# Fitting a nanobody to an MqsA family antitoxin

A glutamate sits at the start of a helix in this target, a bacterial MqsA family antitoxin from a type II toxin-antitoxin system. Its carboxylate can accept hydrogen bonds or pair with a positive charge, and nearby strands and loops mix hydrophobic and charged side chains. The binder is a nanobody of 117 residues, with variable loops CDR1, CDR2 and CDR3.

Target sequence: MECVICKHGTTRSDFVTVTLERDNFIVILKQVPADICQNCGEYYLSESVTAEVLQKAEDAVNKGAEVEIIRYVA

Starting nanobody: QVQLAESGGGLVQPGGSLRLSCSASGGTDGIQMMGWYRQAPGKQRELVASIGMGSGGLTNYADSVKGRFTISRDNVEKRVYLEMNNLKPEDTAVYYCNAFRKNKEYWGQGTQVTVSS

The predicted pose of the binder on its target:
Amino acid sequence: MECVICKHGTTRSDFVTVTLERDNFIVILKQVPADICQNCGEYYLSESVTAEVLQKAEDAVNKGAEVEIIRYVA
Amino acid sequence: QVQLAESGGGLVQPGGSLRLSCSASGGTDGIQMMGWYRQAPGKQRELVASIGMGSGGLTNYADSVKGRFTISRDNVEKRVYLEMNNLKPEDTAVYYCNAFRKNKEYWGQGTQVTVSS
């Protein structure tokens, strides 16, 4: 797909680490499937992957963690 | 930096309806998803509804609101709406708009919804 940030590159499927900060907590999700722009290096999650990432982050916060590292593994 | 502005909260009787609106500004290219979360006093924050801001427009709803709440979007103006029907006292909470852009989350200040007779 065309990169929405640089608008000049194409993306390739790979896995990334996503770091989310919510108020006083940090959630790190490893091995998240993504499309990575080969020109600028930005990565993009599909809508379904994004929904899963945000749900996993919400679940981690609700357990009372201030920092949690989660493996996505799809 | 994305800025989110919520509106539409208020006090309503059980069985009533409200429509929340959230508008995004400040570098909105690349917003992947927007949605609504809520938090009642003494309870955990929970997802209410979300909608994809890409071509797919994938929606997700919490089980507790399915059939009563509808999320929709205006992708041109980068707005999302939450139509809340058949409201119940257990829907009372602060409702926060959320946006996910460039793998970061942004939050609104929240709008109070109170359902009480």

Every structure here, and every gain or loss, is estimated by computation rather than measured. Residues are numbered sequentially along each chain, without an antibody numbering scheme. Replacements are always in the nanobody, and each design modifies the best design so far, initially the starting sequence.

## Design 1: D29->Y + E105->R

D29->Y + E105->R trades acidic residues in CDR1 and CDR3 for an aromatic and a basic one. The starting nanobody cannot be placed reliably on the target, so neither old residue has known partners. The pair is expected to hurt and is dropped. Placement stays uncertain, leaving no contacts to explain why.

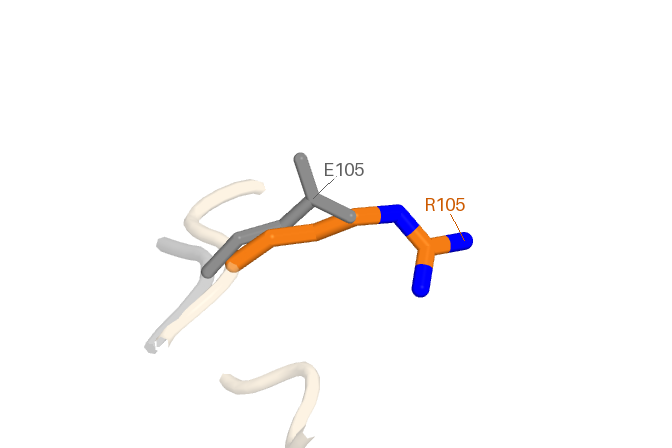
E105->R, with the old binder laid onto the new pose, old side chain gray and new orange; target residues, blue in these close-ups, are too distant to be drawn here. Dashes in these pictures mark polar contacts in a single prediction; the text counts only contacts that most of the models share.

## Design 2: Q32->M + F100->M

Q32->M + F100->M puts flexible, hydrophobic methionine into CDR1 and CDR3, again where no contacts can be assigned. This too is expected to hurt. The model settles on no trustworthy arrangement, and the effects of the two replacements cannot be separated.

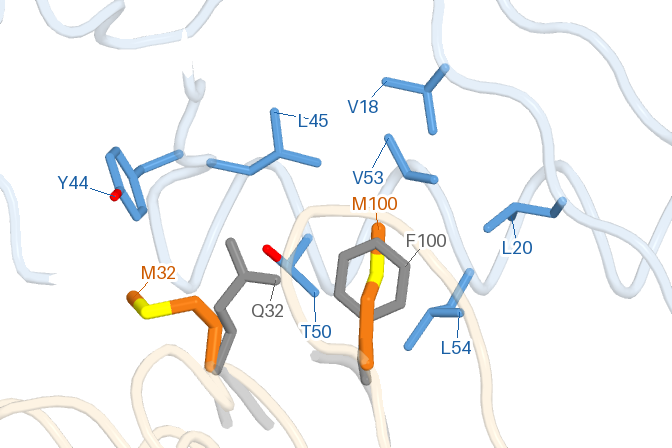
F100->M and Q32->M, with target residues including V18, L45, T50 and L54.

## Design 3: L58->F + F100->H

L58->F + F100->H enlarges a CDR2 side chain and makes a CDR3 ring more polar, both at positions without established partners. Compared with the starting sequence, the combination is expected to hurt. The complex remains too uncertain to suggest a cause.

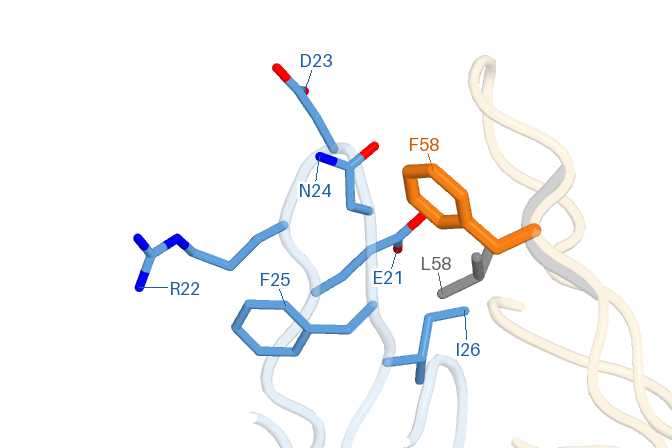
L58->F, with the old binder laid onto the new pose, and target residues E21 to I26.

## Design 4: N103->F

N103->F exchanges a small polar CDR3 residue, whose neighbors on the target are unknown, for a large aromatic one. The replacement is expected to hurt, and no dependable contacts emerge to account for it. The starting sequence stays the best design so far.

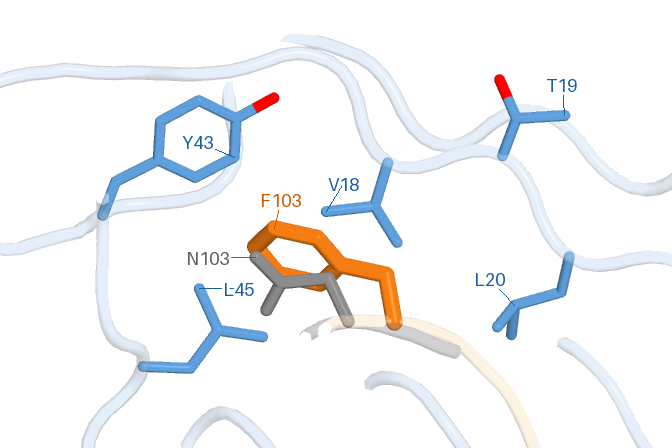
N103->F, with target V18, T19, L20, Y43 and L45.

## Design 5: N103->I

N103->I gives the same unplaced asparagine a branched, aliphatic substitute. It is expected to help, and this becomes the best design so far.

The nanobody now has a credible position, with I103 resting against target V16, Y43 and L45. These form a hydrophobic patch that plausibly favors isoleucine over asparagine. Since phenylalanine brings no such benefit, size or shape probably matters too.

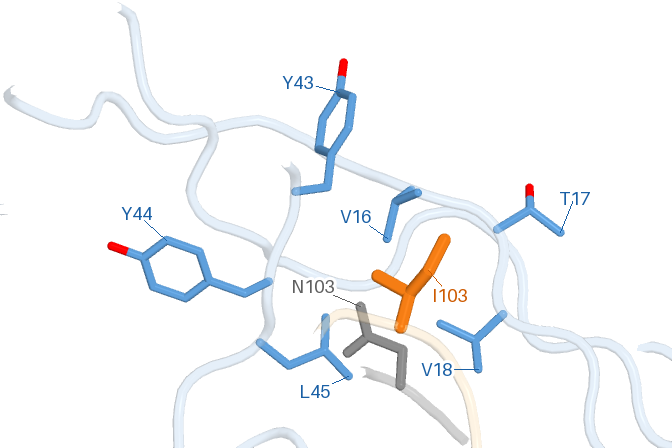
N103->I, with target residues including V16, Y43 and L45.

## Design 6: Q32->S + I103->V

Q32->S + I103->V shortens two side chains. In CDR1, Q32 hydrogen-bonds to the backbone of target L45 and leans on T50, while I103 covers target V16, Y43 and L45. Together the replacements are expected to help, and both are carried forward.

S32 touches target T50 and hydrogen-bonds to it, and V103 lies against Y43. The backbone of binder G56 gains a hydrogen bond to target E47, the glutamate at the start of the helix, while binder F100 leaves target L54. Smaller side chains may let the loops settle differently, but neither replacement can claim the credit alone.

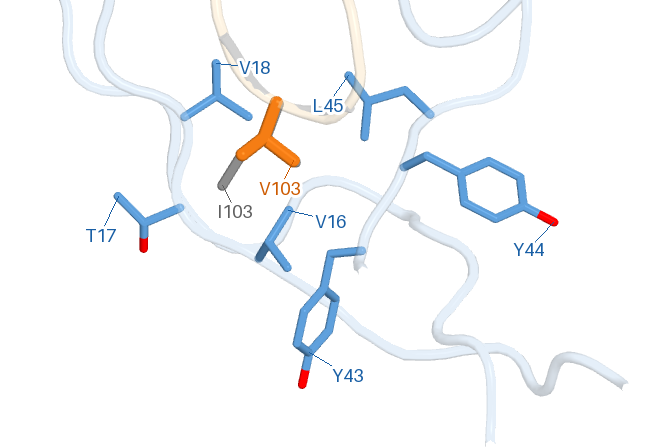
I103->V, with target residues including V16, Y43 and L45.

## Design 7: V103->N

V103->N restores the original asparagine where valine meets target Y43. The reversal is expected to hurt, so valine stays.

N103 touches target V18 and Y43 and hydrogen-bonds to Y43, and some contacts appear elsewhere. However, binder Q39 loses its hydrogen bond to target D23, and binder K102 loses its backbone pairing with target L45. The new bonds apparently do not repay these losses and the cost of putting an amide on a hydrophobic patch.

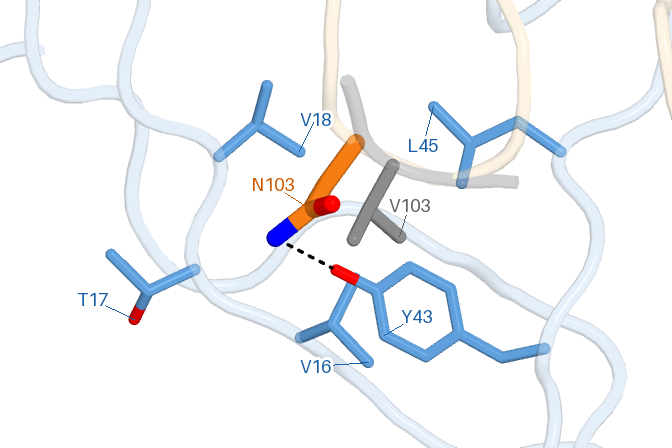
V103->N, with target residues including V18, Y43 and L45.

## Design 8: G54->A + K102->E

G54->A + K102->E adds a methyl group in CDR2 and reverses a charge in CDR3. The backbone of G54 hydrogen-bonds to target E47. K102 lies along target I5 and E42, forms a salt bridge with E42, and pairs backbone to backbone with L45. The design is expected to hurt and is set aside.

A54 touches target E47 without the former hydrogen bond. E102 contacts target Y43 and bonds to its backbone, but also puts a negative charge beside E42. Repulsion is a likely cause, though alanine may contribute.

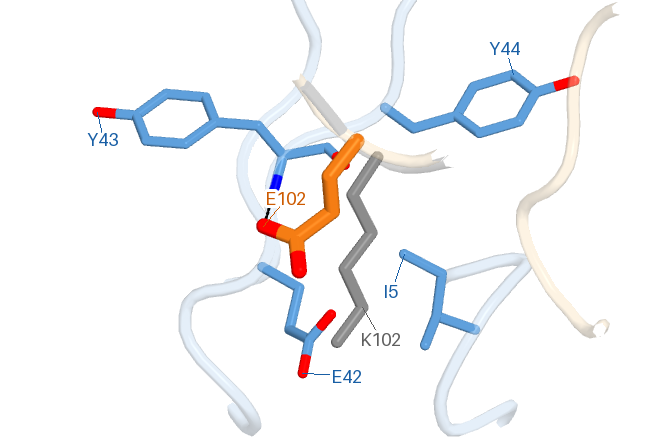
K102->E, with target I5, E42, Y43 and Y44.

## Design 9: D29->G + V103->D

D29->G + V103->D removes an aspartate from CDR1 and introduces one in CDR3. D29 forms a salt bridge with target K7, and V103 sits against target Y43. These replacements are expected to hurt badly.

G29 only grazes target V4 and I5, and D103 contacts V18. Binder R101 gains a salt bridge to target E42, evidently without compensating. Losing the K7 pairing and placing a charge on hydrophobic surface could both be costly.

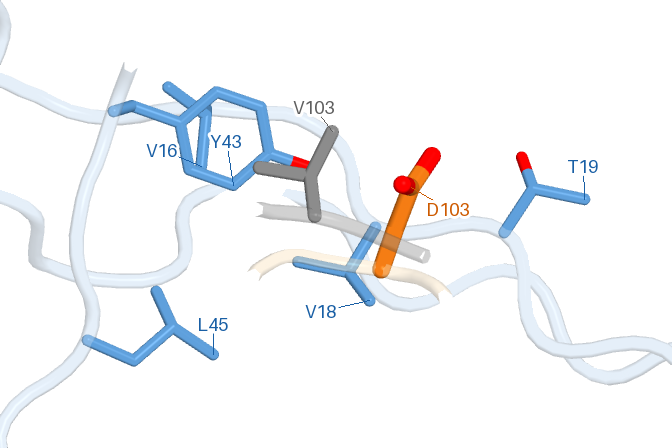
V103->D, with target residues including V16, V18, Y43 and L45.

## Design 10: D29->I + M33->S

D29->I + M33->S alters CDR1 twice. D29 pairs with target K7, and M33 spreads over T50, A51 and L54 on the target helix. The pair is expected to hurt considerably.

I29 rests on target V4 and I5 but cannot form a salt bridge, and S33 reaches only T50. Binder K102 also loses its backbone bond to target L45. Serine seems too short to cover the helix, although its share of the loss is not isolated.

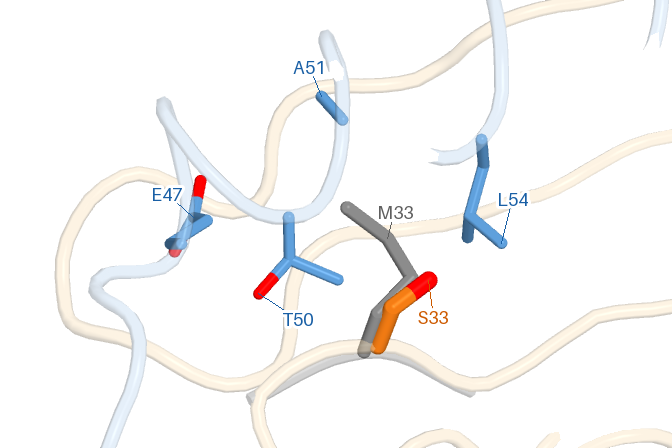
M33->S, with target E47, T50, A51 and L54.

## Design 11: G30->T

G30->T adds a branched side chain at a CDR1 glycine that just brushes target V4 and I5. On its own, it is expected to hurt a great deal.

The nanobody can no longer be positioned with confidence, so no new contacts explain the result. Threonine may crowd the target, or the loop may need a backbone conformation that glycine adopts more easily.

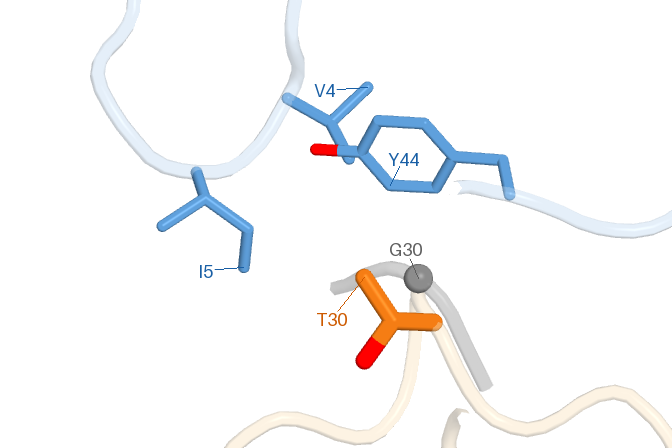
G30->T, with target V4, I5 and Y44.

## Design 12: D29->V + F100->L

D29->V + F100->L replaces the partner of target K7 and the CDR3 ring that lies against target V18, L45 and T50. This combination is expected to hurt severely.

The binding arrangement becomes unreliable. Valine cannot keep the salt bridge, and leucine may fill the ring's space poorly, but there are no contacts to test either idea.

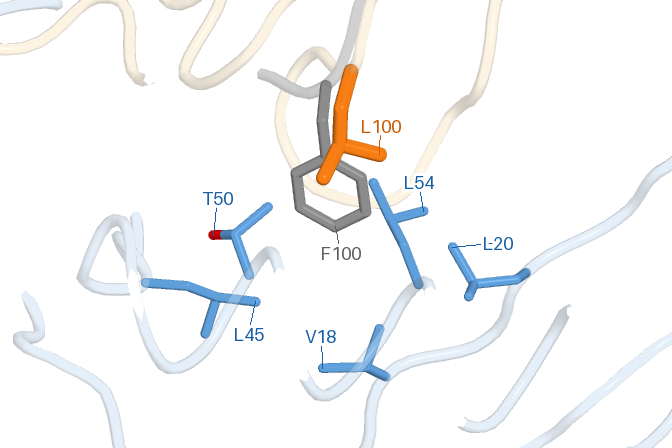
F100->L, with target V18, L20, L45, T50 and L54.

## Design 13: S32->Q + K102->L

S32->Q + K102->L brings back the CDR1 glutamine and removes a CDR3 charge. S32 hydrogen-bonds to target T50, while K102 engages target I5, E42 and the L45 backbone. The changes are expected to hurt substantially.

Q32 touches target L45 and T50 and bonds to the L45 backbone again. L102 lies against target I5 and Y44, with neither the salt bridge nor the backbone pairing. Hydrophobic contact looks like a poor substitute for those bonds, though the glutamine may share the blame.

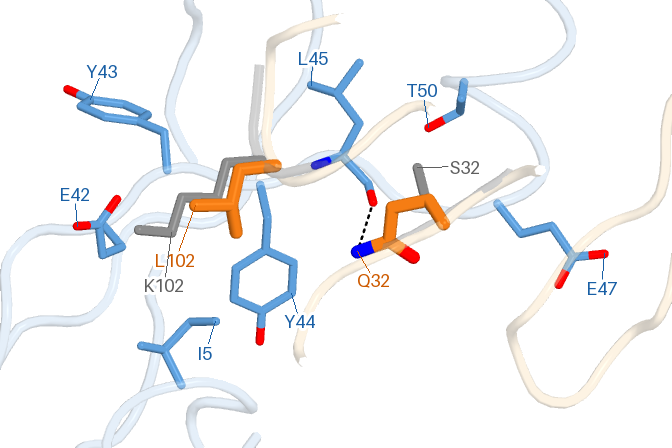
K102->L and S32->Q, with target residues including I5, E42, Y44, L45 and T50.

## Design 14: S32->A + L58->T

S32->A + L58->T removes the hydroxyl that bonds to target T50 and shrinks a CDR2 leucine whose backbone bonds to target E47. The design is expected to hurt markedly.

No convincing placement survives. Alanine cannot reproduce serine's side-chain hydrogen bond, and threonine might unsettle CDR2, but the cause stays unresolved.

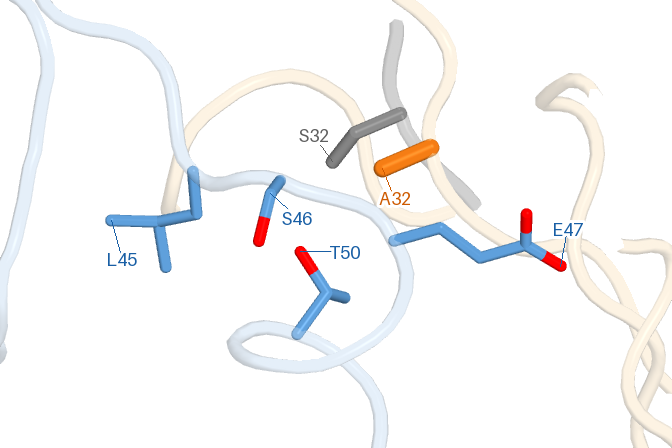
S32->A, with target L45, S46, E47 and T50.

## Design 15: K102->Y

K102->Y changes only the lysine that contacts target I5, pairs with E42 and bonds through its backbone to L45. Tyrosine here is expected to hurt heavily, so lysine is retained.

Y102 keeps only the contact with target I5. Binder V103 shifts from target Y43 to V18 and L45, and binder N60 gains a hydrogen bond to target Q55. This single replacement supports a common reading of the glutamate, leucine and tyrosine variants: each gives up the E42 salt bridge and the L45 backbone pairing, which probably anchor CDR3.

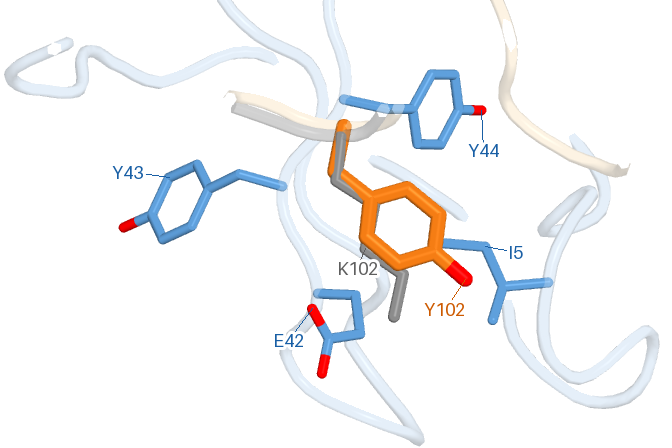
K102->Y, with target I5, E42, Y43 and Y44.

## Design 16: G54->Q + L58->I

G54->Q + L58->I modifies two CDR2 residues that both hydrogen-bond to target E47 through their backbones. The pair is expected to help and gives a new best design so far.

Both backbone bonds persist. Q54 also nestles against target S46 and E47 and hydrogen-bonds to the backbones of L45 and E47, while I58 touches E47 and S48. Binder L47, in the framework, gains a backbone bond to target E58. Unlike alanine, glutamine has the reach and polar tip to engage the target's main chain, which may explain the gain, though isoleucine could matter as well.

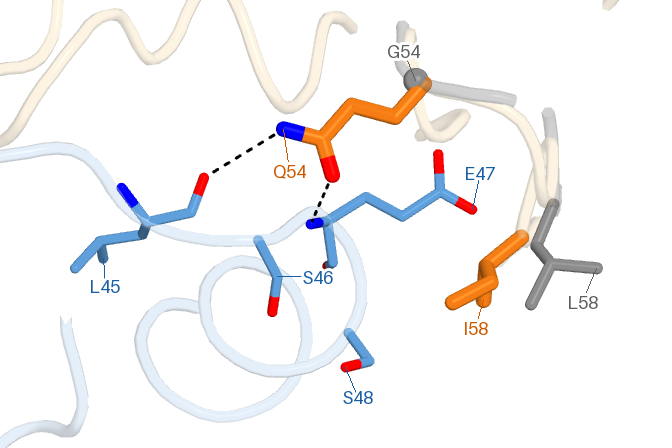
G54->Q and L58->I, with target L45, S46, E47 and S48.

## Design 17: S55->A + R101->V

S55->A + R101->V makes two polar residues nonpolar. S55 in CDR2 has only a glancing contact with target E47, as R101 in CDR3 does with target I5. The replacements are expected to hurt sharply and are not kept.

The complex loses its well-defined arrangement, which such faint contacts do not explain. One or both residues may support the shape of their loops.

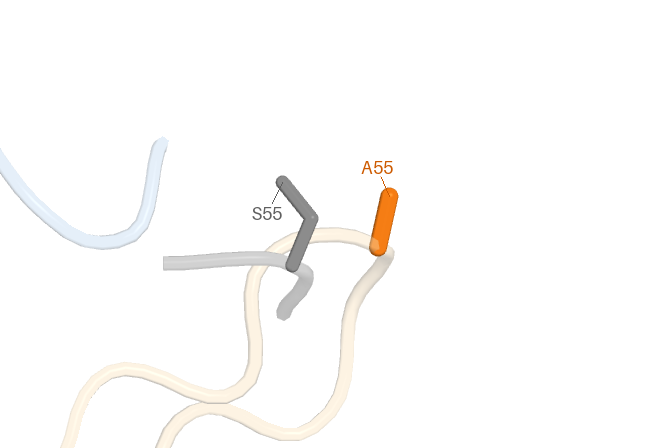
S55->A, with no target residue near enough to be drawn.

## The resulting nanobody

Design 16 is the best overall, carrying Q32->S + G54->Q + L58->I + N103->V. It is expected to do far better than the starting sequence, although its predicted interface is only moderately confident.

Final nanobody: QVQLAESGGGLVQPGGSLRLSCSASGGTDGISMMGWYRQAPGKQRELVASIGMQSGGITNYADSVKGRFTISRDNVEKRVYLEMNNLKPEDTAVYYCNAFRKVKEYWGQGTQVTVSS

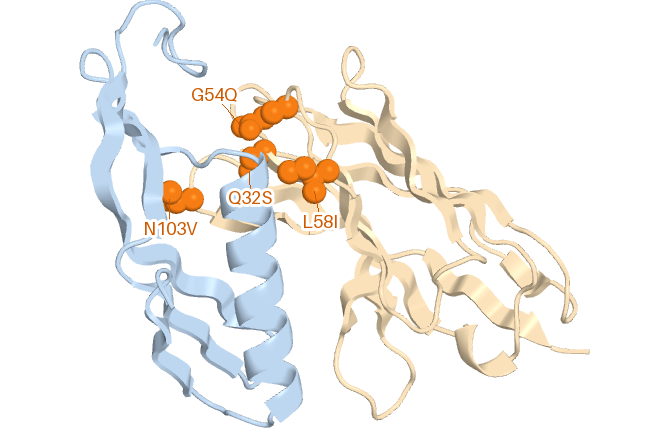
The whole final complex, with the target pale blue, the binder pale orange and side chains that differ from the start as orange spheres.

## What this target wants from a binder

The predictions favor a CDR2 that surrounds target E47 with backbone hydrogen bonds, here from binder M53, Q54, G56, G57 and I58. A long polar side chain at 54 and a branched hydrophobic one at 58 are favored as a pair.

In CDR3, they favor lysine at 102, opposite target E42, with its backbone paired to L45. Position 103 prefers a compact aliphatic side chain, valine or isoleucine, against target V16 and Y43. Binder F100 covers target V18, L45 and T50.

In CDR1, the favored pattern is an acid at 29 for target K7, glycine at 30, a small hydroxyl at 32 for T50, and a long hydrophobic side chain at 33 along the helix. At another edge of the site, target R22 meets binder E105, Y37 and W107, and target D23 bonds to binder Q39. These edge contacts are modelled but never tested individually.

The clearest predicted penalties come from threonine at 30, tyrosine in place of K102, and asparagine or phenylalanine at 103. Replacing D29, M33 or F100, or placing an acid at 102 or 103, also looks unfavorable, though only in paired edits. Even lightly contacting residues such as S55 and R101 should not be assumed free to change.